The target is a dihydrofolate reductase from Gemmataceae, an enzyme that reduces dihydrofolate to tetrahydrofolate. The sequence shown may be one domain of it.

Target sequence: MRLALIAALGRNHVIGTETGLPWHLPRDLKHFRALTLGKPIILGRTTFEQIGRPLPDRPNLVLTRRPDFAPAGVHVVRSAADALELAASFGAEEAVVIGGGEVYREFLPLADRLYLTVVDGEFAGTTRFPVDLLDRLAFAVTNVQRHPADERNAHAVTFWQLDRAAGGAAPSAVLGLA

The binder is a minibinder of 74 residues, built from three helices and a short tail.

Starting binder sequence: NREEEREEMRELKEDLVEFMERELRKEVEEMKREGASEEEIEEVEEENRDEIEKIEKEDNLNRIRFLYGLFFPQ

This is the structural model for those sequences.
Amino acid sequence: MRLALIAALGRNHVIGTETGLPWHLPRDLKHFRALTLGKPIILGRTTFEQIGRPLPDRPNLVLTRRPDFAPAGVHVVRSAADALELAASFGAEEAVVIGGGEVYREFLPLADRLYLTVVDGEFAGTTRFPVDLLDRLAFAVTNVQRHPADERNAHAVTFWQLDRAAGGAAPSAVLGLA
Amino acid sequence: NREEEREEMRELKEDLVEFMERELRKEVEEMKREGASEEEIEEVEEENRDEIEKIEKEDNLNRIRFLYGLFFPQ
């Protein structure tokens, strides 16, 4: 089973605020859905509570140490190892970590693949993708798709795919991150 | 403009609330078929009302847009 992370981040690494995303990008939401649909998704309790319900058509694995957390429609897991074991038990070829910041940091050393959307801009926010950790790991770009801003998407985005590699340039430099 | 954004937010909230109520009805019917107690059903209904209240009180348009995009395929 392949472990992937999916995230959208500004050039200053911001992935969100306490009140949600600092952007509205339907193109990125469509990309997110296409890459996660039918796959086990792994998320933290805070991200689950920000969404408010299980995402449909995907097993939702919520990673938390809170003993009293047991909402309907999700699988509660207590460790990264338990999350991966449960995801594999569904017969899945890929499991996808969807956030938030602490969960990205926990799973990034274990990831085989990254689906990173770089949003062209710098944004105010309280939560950042762990680019410091990413740059200490060996990933190489294996796919890139560039999209300009348009009437429905106020910011240009680039969809990057990175795969675990033996070495290479720091991912932040290749992706044009601060 | 701000008036257009407020109207968009109202429209998106109405769609989200209708969606959440429709999904609750499906869930409750499934629970009844599986023999769920009245107390179990009432708990799910209360959770749904609490989530609807959070949506109705939300004042961040981008957050409402994000939730809408998650549940309404484009």

The site on the target mixed greasy and polar ground. Target residues P26, L29, K30, F32, R33, E49, Q50 and I51 lay in helices. Loops supplied the rest, including T19 to H24, G52 to R58, A70 to G73 and R152. In the starting design, helix 3 of the binder did most of the work: F66 packed on L21 and L29, L67 on I51, L70 on F32, I51 and L55, and F71 on I51, R53, L55 and P56. Throughout this document, effects on binding are inferred by computation, not observed, and the structures are computed too.

The first trial changed one helix 3 residue, R63->K. In its presence, predicted binding to the target appeared unaffected. R63 had packed on the target's Q50 and hydrogen-bonded to its backbone; K63 only grazed T19, G20 and Q50. Lysine kept the positive charge, which may be why so little changed, though the contacts alone would have suggested a loss. The best design so far remained the starting one, with R63.

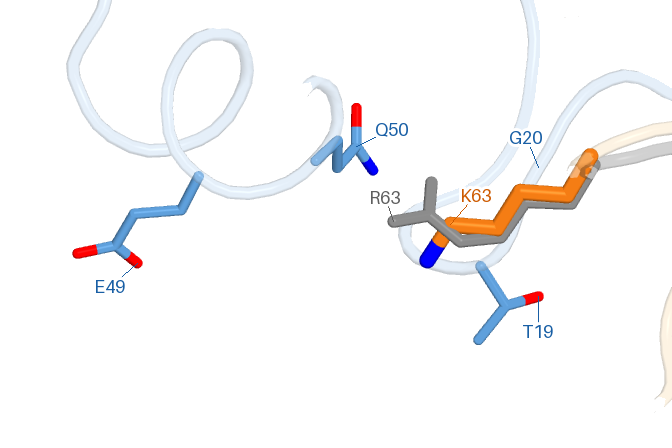
R63->K on the binder, with the old side chain in gray, the new one in orange and target residues T19, G20, E49 and Q50 in blue. These views use one predicted model apiece and draw its polar contacts as dashes; the discussion ignores those that don't recur across predictions.

The second trial joined a helix 2 change to one in helix 3: E51->W/R63->Y. This variant probably bound more strongly, by prediction, than the best design so far. E51 had packed on the target's G52, and W51 covered both G52 and R53. Y63 kept the hydrogen bond to the backbone of Q50, while N62 lost its packing on W23. The broad aromatic ring of tryptophan may have helped beside R53, but the two changes were not separated. Both were carried forward.

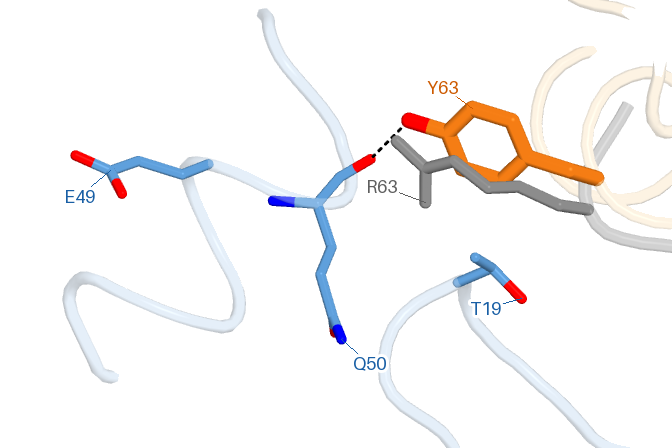
R63->Y on the binder, beside target residues T19, E49 and Q50.

The third trial combined E18->A/E43->K/F66->W, one change in each helix. With them, the binder was predicted to bind the target more avidly. Residue 18 had no steady target contact before or after. K43 gained a hydrogen bond to the backbone of A70, where E43 had made no steady contact. F66 had packed on L21 and L29; W66 packed on L21, Q50 and I51. Elsewhere, E47 and W51 gained hydrogen bonds to the backbones of A72 and I51. Tryptophan's larger surface may have contributed, though no single change can take the credit. All three joined the best design so far.

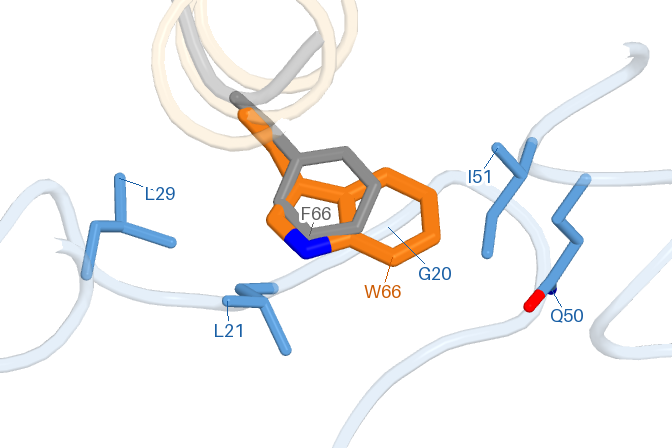
F66->W on the binder, beside target residues G20, L21, L29, Q50 and I51.

The fourth trial was N48->H/L67->F/Q74->M, touching helix 2, helix 3 and the tail. In the presence of these changes, predicted binding appeared greatly diminished. In the best design so far, L67 packed on I51, N48 grazed R53, and Q74 lightly touched P26 and R152. The model could not place the changed binder reliably on the target, so no new contacts can be read, and the contacts do not show which change did the harm. None was kept.

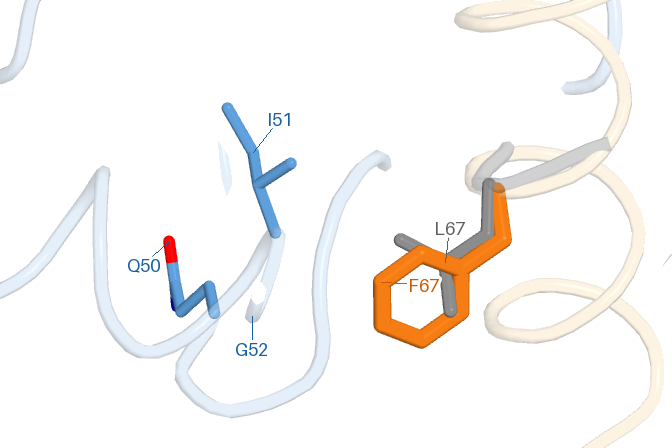
L67->F on the binder, beside target residues Q50, I51 and G52.

The fifth trial was R65->H/Q74->Y, in helix 3 and the tail. The variant probably bound about as strongly as the best design so far, by prediction. H65 packed on the target's H24 just as R65 had. Y74 packed on L29, where Q74 had only brushed P26 and R152. That extra aromatic contact brought no predicted gain, and the contacts do not say why. The best design so far kept R65 and Q74.

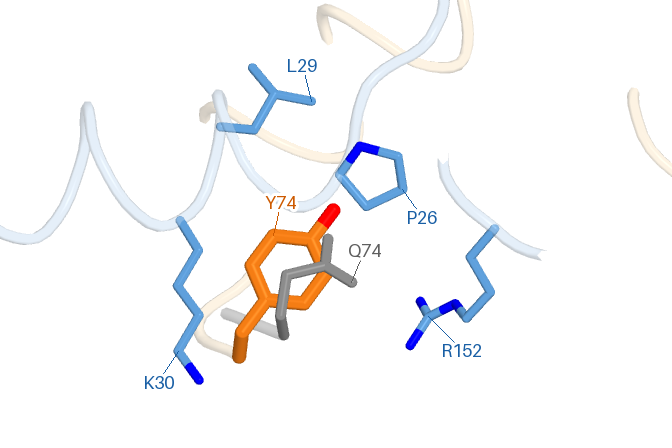
Q74->Y on the binder, beside target residues P26, L29, K30 and R152.

The sixth trial was K54->R/G69->W, in helices 2 and 3. With these changes, the binder was expected to bind the target more avidly. K54 had hydrogen-bonded to the backbone of E49; R54 reached the backbones of both E49 and Q50. G69, with no side chain to offer, had scarcely met L29, whereas W69 packed on P26, L29 and K30. Added aromatic surface against P26 and L29 is a likely contributor, but the changes came together. Both were carried forward.

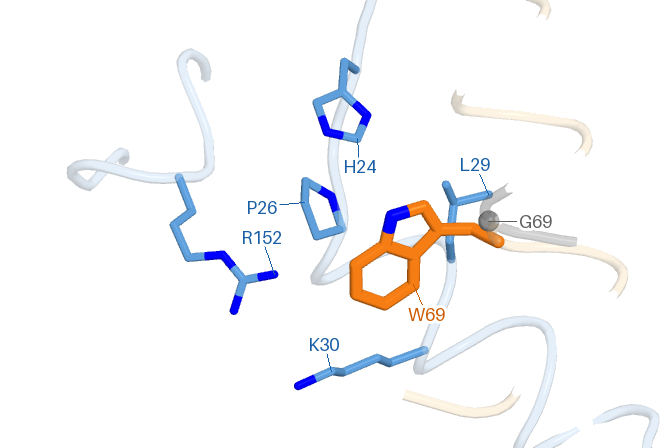
G69->W on the binder, beside target residues H24, P26, L29, K30 and R152.

The seventh trial made a single change near the end of helix 3, F71->S. In its presence, predicted binding appeared greatly diminished. F71 had packed on I51, R53, L55 and P56; S71 did no more than graze P56. The hydrogen bonds from K43 to the backbone of A70 and from N60 to T19 also went, as did the packing of Y63 on T19. Serine is small and polar, so it probably could not fill this greasy spot. The best design so far kept F71.

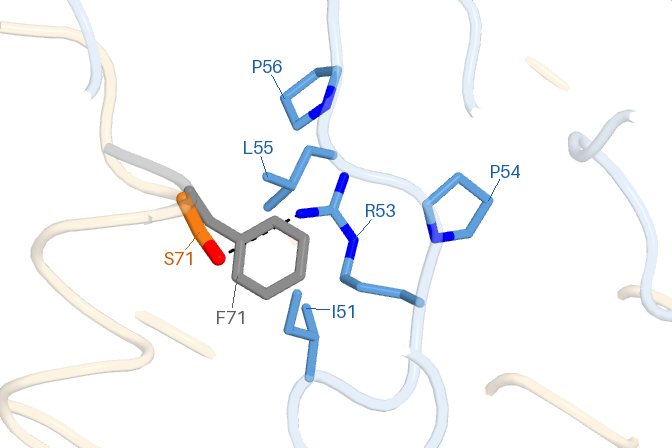
F71->S on the binder, beside target residues I51, R53, P54, L55 and P56.

The eighth trial was W66->R/F71->M, both in helix 3. This variant probably bound far less strongly than the best design so far, by prediction. W66 had packed on L21, Q50 and I51, but R66 packed on L21 alone. M71 kept only R53 of the four residues F71 had covered. Contacts from N60 and Y63 to T19 and from W69 to K30 were lost as well. Losing both side chains' packing on I51 may explain the drop, though the two changes cannot be weighed separately. Neither was kept.

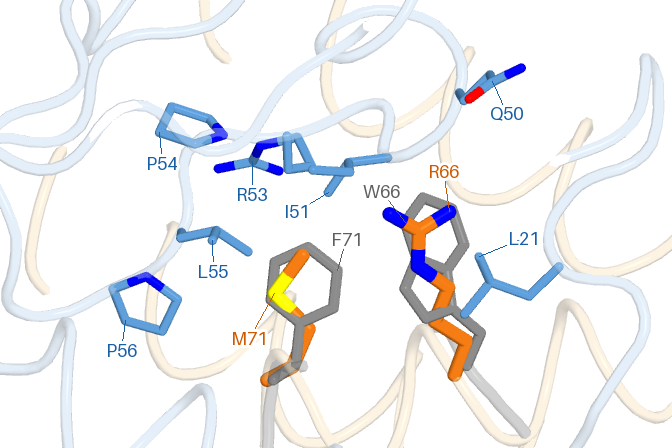
W66->R and F71->M on the binder, beside target residues L21, Q50, I51, R53, P54, L55 and P56.

The ninth trial made one change in helix 1, M20->A. With it, the binder was predicted to bind the target more avidly. M20 had packed on R53, and A20 hardly met it. In exchange, F19 packed on R53 and N48 hydrogen-bonded to it, although E27 lost its salt bridge with the same residue. The smaller alanine may have left room for these neighbors. A20 was carried forward.

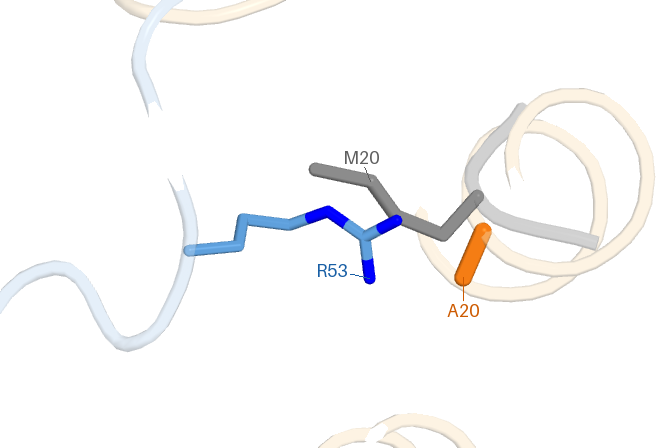
M20->A on the binder, beside target residue R53.

The tenth trial was E23->R/E47->K/N62->H, one change per helix. In the presence of these changes, predicted binding appeared diminished. E23 had lightly touched R53; R23 did the same and also grazed P56. K47 kept a slight contact with P71 but lost that with A72. H62 packed on W23, where N62 had only grazed H24, and K43 lost its hydrogen bond to the backbone of A70. One possible cause is the like charge of R23 beside R53, but no change was isolated. The best design so far was unchanged.

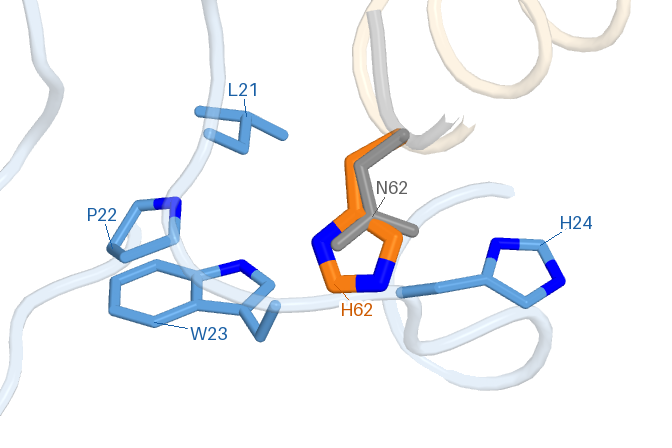
N62->H on the binder, beside target residues L21, P22, W23 and H24.

The eleventh trial was Y63->V/L67->F, both in helix 3. This variant probably bound less strongly than the best design so far, by prediction. F67 still packed on I51, as L67 had. Y63, however, had hydrogen-bonded to the backbone of Q50, and V63 merely grazed T19 and G20. Valine's side chain cannot form a hydrogen bond, which may account for part of the loss. Neither change was kept.

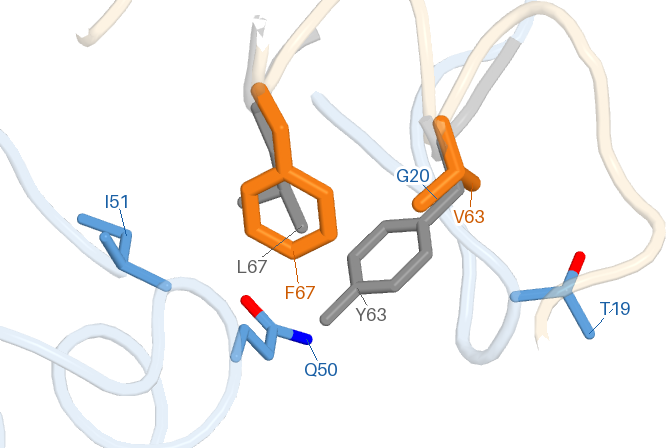
Y63->V and L67->F on the binder, beside target residues T19, G20, Q50 and I51.

The twelfth trial was R54->M/F71->Y, in helices 2 and 3. With these changes, the binder was expected to bind the target far less avidly. R54 had hydrogen-bonded to the backbone of E49; M54, which has no charge, only brushed I51. Y71 gained a hydrogen bond to the backbone of R53 and still packed on R53, L55 and P56, but lost I51. F19 also lost its packing on R53. The lost bond at 54 and the lost I51 contact at 71 are both plausible causes. The best design so far kept R54 and F71.

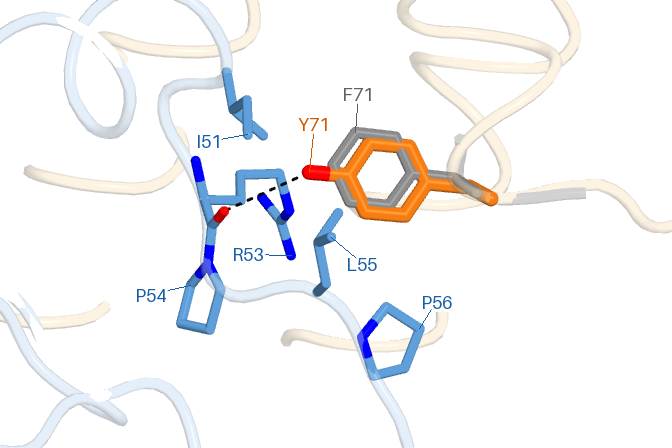
F71->Y on the binder, beside target residues I51, R53, P54, L55 and P56.

The thirteenth trial was F19->G/F71->L, in helices 1 and 3. In the presence of these changes, predicted binding appeared enhanced. G19 gave up F19's packing on R53. L71 packed on I51, R53 and L55, leaving P56, which E23 and F72 now covered; F72 also packed on R53. Leucine is greasy and held on to I51, which serine, methionine and tyrosine at this position had not, and that may be why it was tolerated. Both changes joined the best design so far.

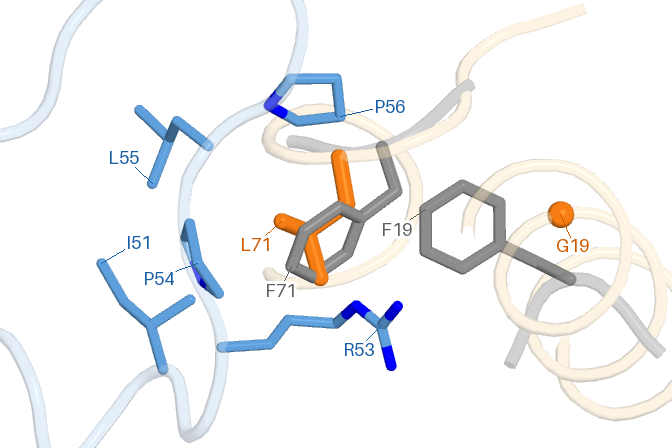
F19->G and F71->L on the binder, beside target residues I51, R53, P54, L55 and P56.

The fourteenth trial was V44->A/N62->M, in helices 2 and 3. This variant probably bound more strongly than the best design so far, by prediction. A44 grazed A72 just as V44 had. M62 packed on W23 and H24, where N62 had only skimmed H24. E27 gained a hydrogen bond to the backbone of G73, and E47 packed on P71. Methionine's greasy side chain may suit W23 better than polar asparagine, though the pair was not split. Both were carried forward.

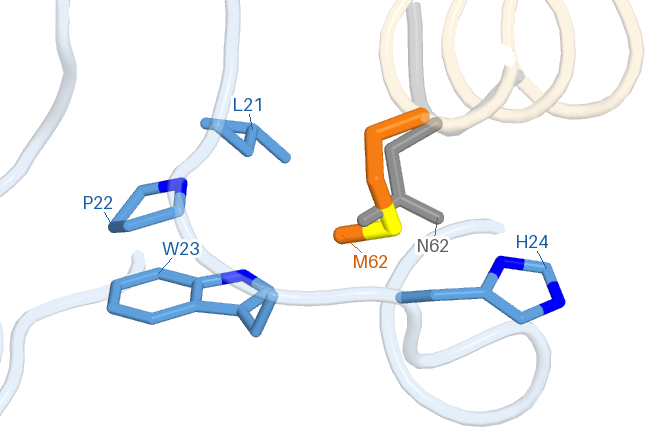
N62->M on the binder, beside target residues L21, P22, W23 and H24.

The fifteenth trial was W51->T/P73->K, in helix 2 and the tail. With these changes, the binder was predicted to bind the target far less avidly. W51 had packed on G52 and R53 and hydrogen-bonded to the backbone of I51; T51 kept only a hydrogen bond to the backbone of G52. R54 lost its hydrogen bonds to the backbones of E49 and Q50. K73 grazed R33 as P73 had. Threonine is much smaller than tryptophan, which probably cost packing, but the share due to K73 is unknown. Neither change was kept.

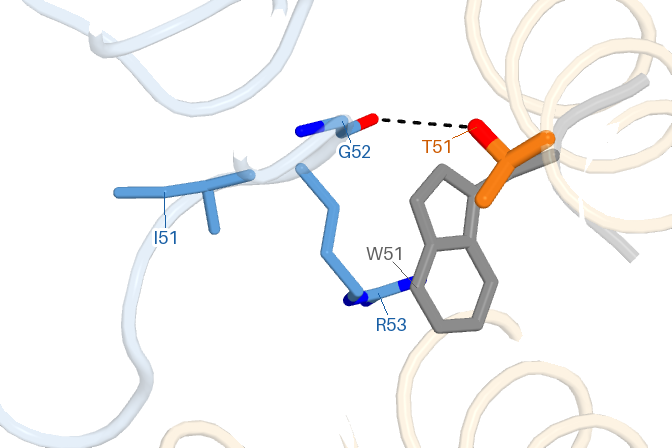
W51->T on the binder, beside target residues I51, G52 and R53.

The overall best was therefore the design from the fourteenth trial, predicted to bind far more strongly than the starting one.

Final binder sequence: NREEEREEMRELKEDLVAGAERELRKEVEEMKREGASEEEIEKAEEENRDWIERIEKEDNLMYIRWLYWLLFPQ

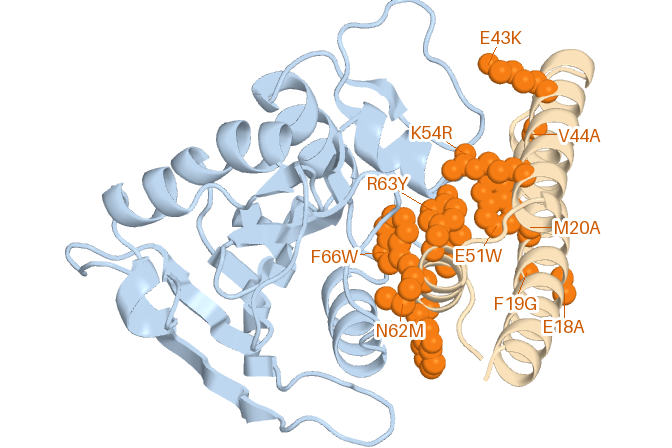
The whole final complex, with the target in pale blue, the binder in pale orange and the side chains that differ from the start as orange spheres.

The predictions favor a binder that lays a greasy helix 3 along this target. L67, L70 and L71 met I51, with L70 also reaching F32 and L55. Position 71 taught the most: serine alone was costly, and the side chains that lost I51 all fared badly, while leucine kept it. Aromatic residues were favored at 66, against L21, L29 and I51, and at 69, against P26, L29 and K30. Methionine at 62 appeared to suit W23 and H24.

Helix 2 called for a different chemistry. W51 covered G52 and R53, R54 hydrogen-bonded to the backbones of E49 and Q50, and K43 did so to that of A70. Y63 in helix 3 added another such bond to Q50, though lysine there was predicted to do as well as arginine. Near R53, a small residue at position 20 was favored.

The predictions advise against a small polar residue at 71, and more tentatively against losing the tryptophan at 51 or 66, the arginine at 54, or the hydrogen-bonding side chain at 63. Phenylalanine at 67 and added positive charge near R53 appeared only in variants that fared worse, always alongside other changes, so those warnings remain provisional.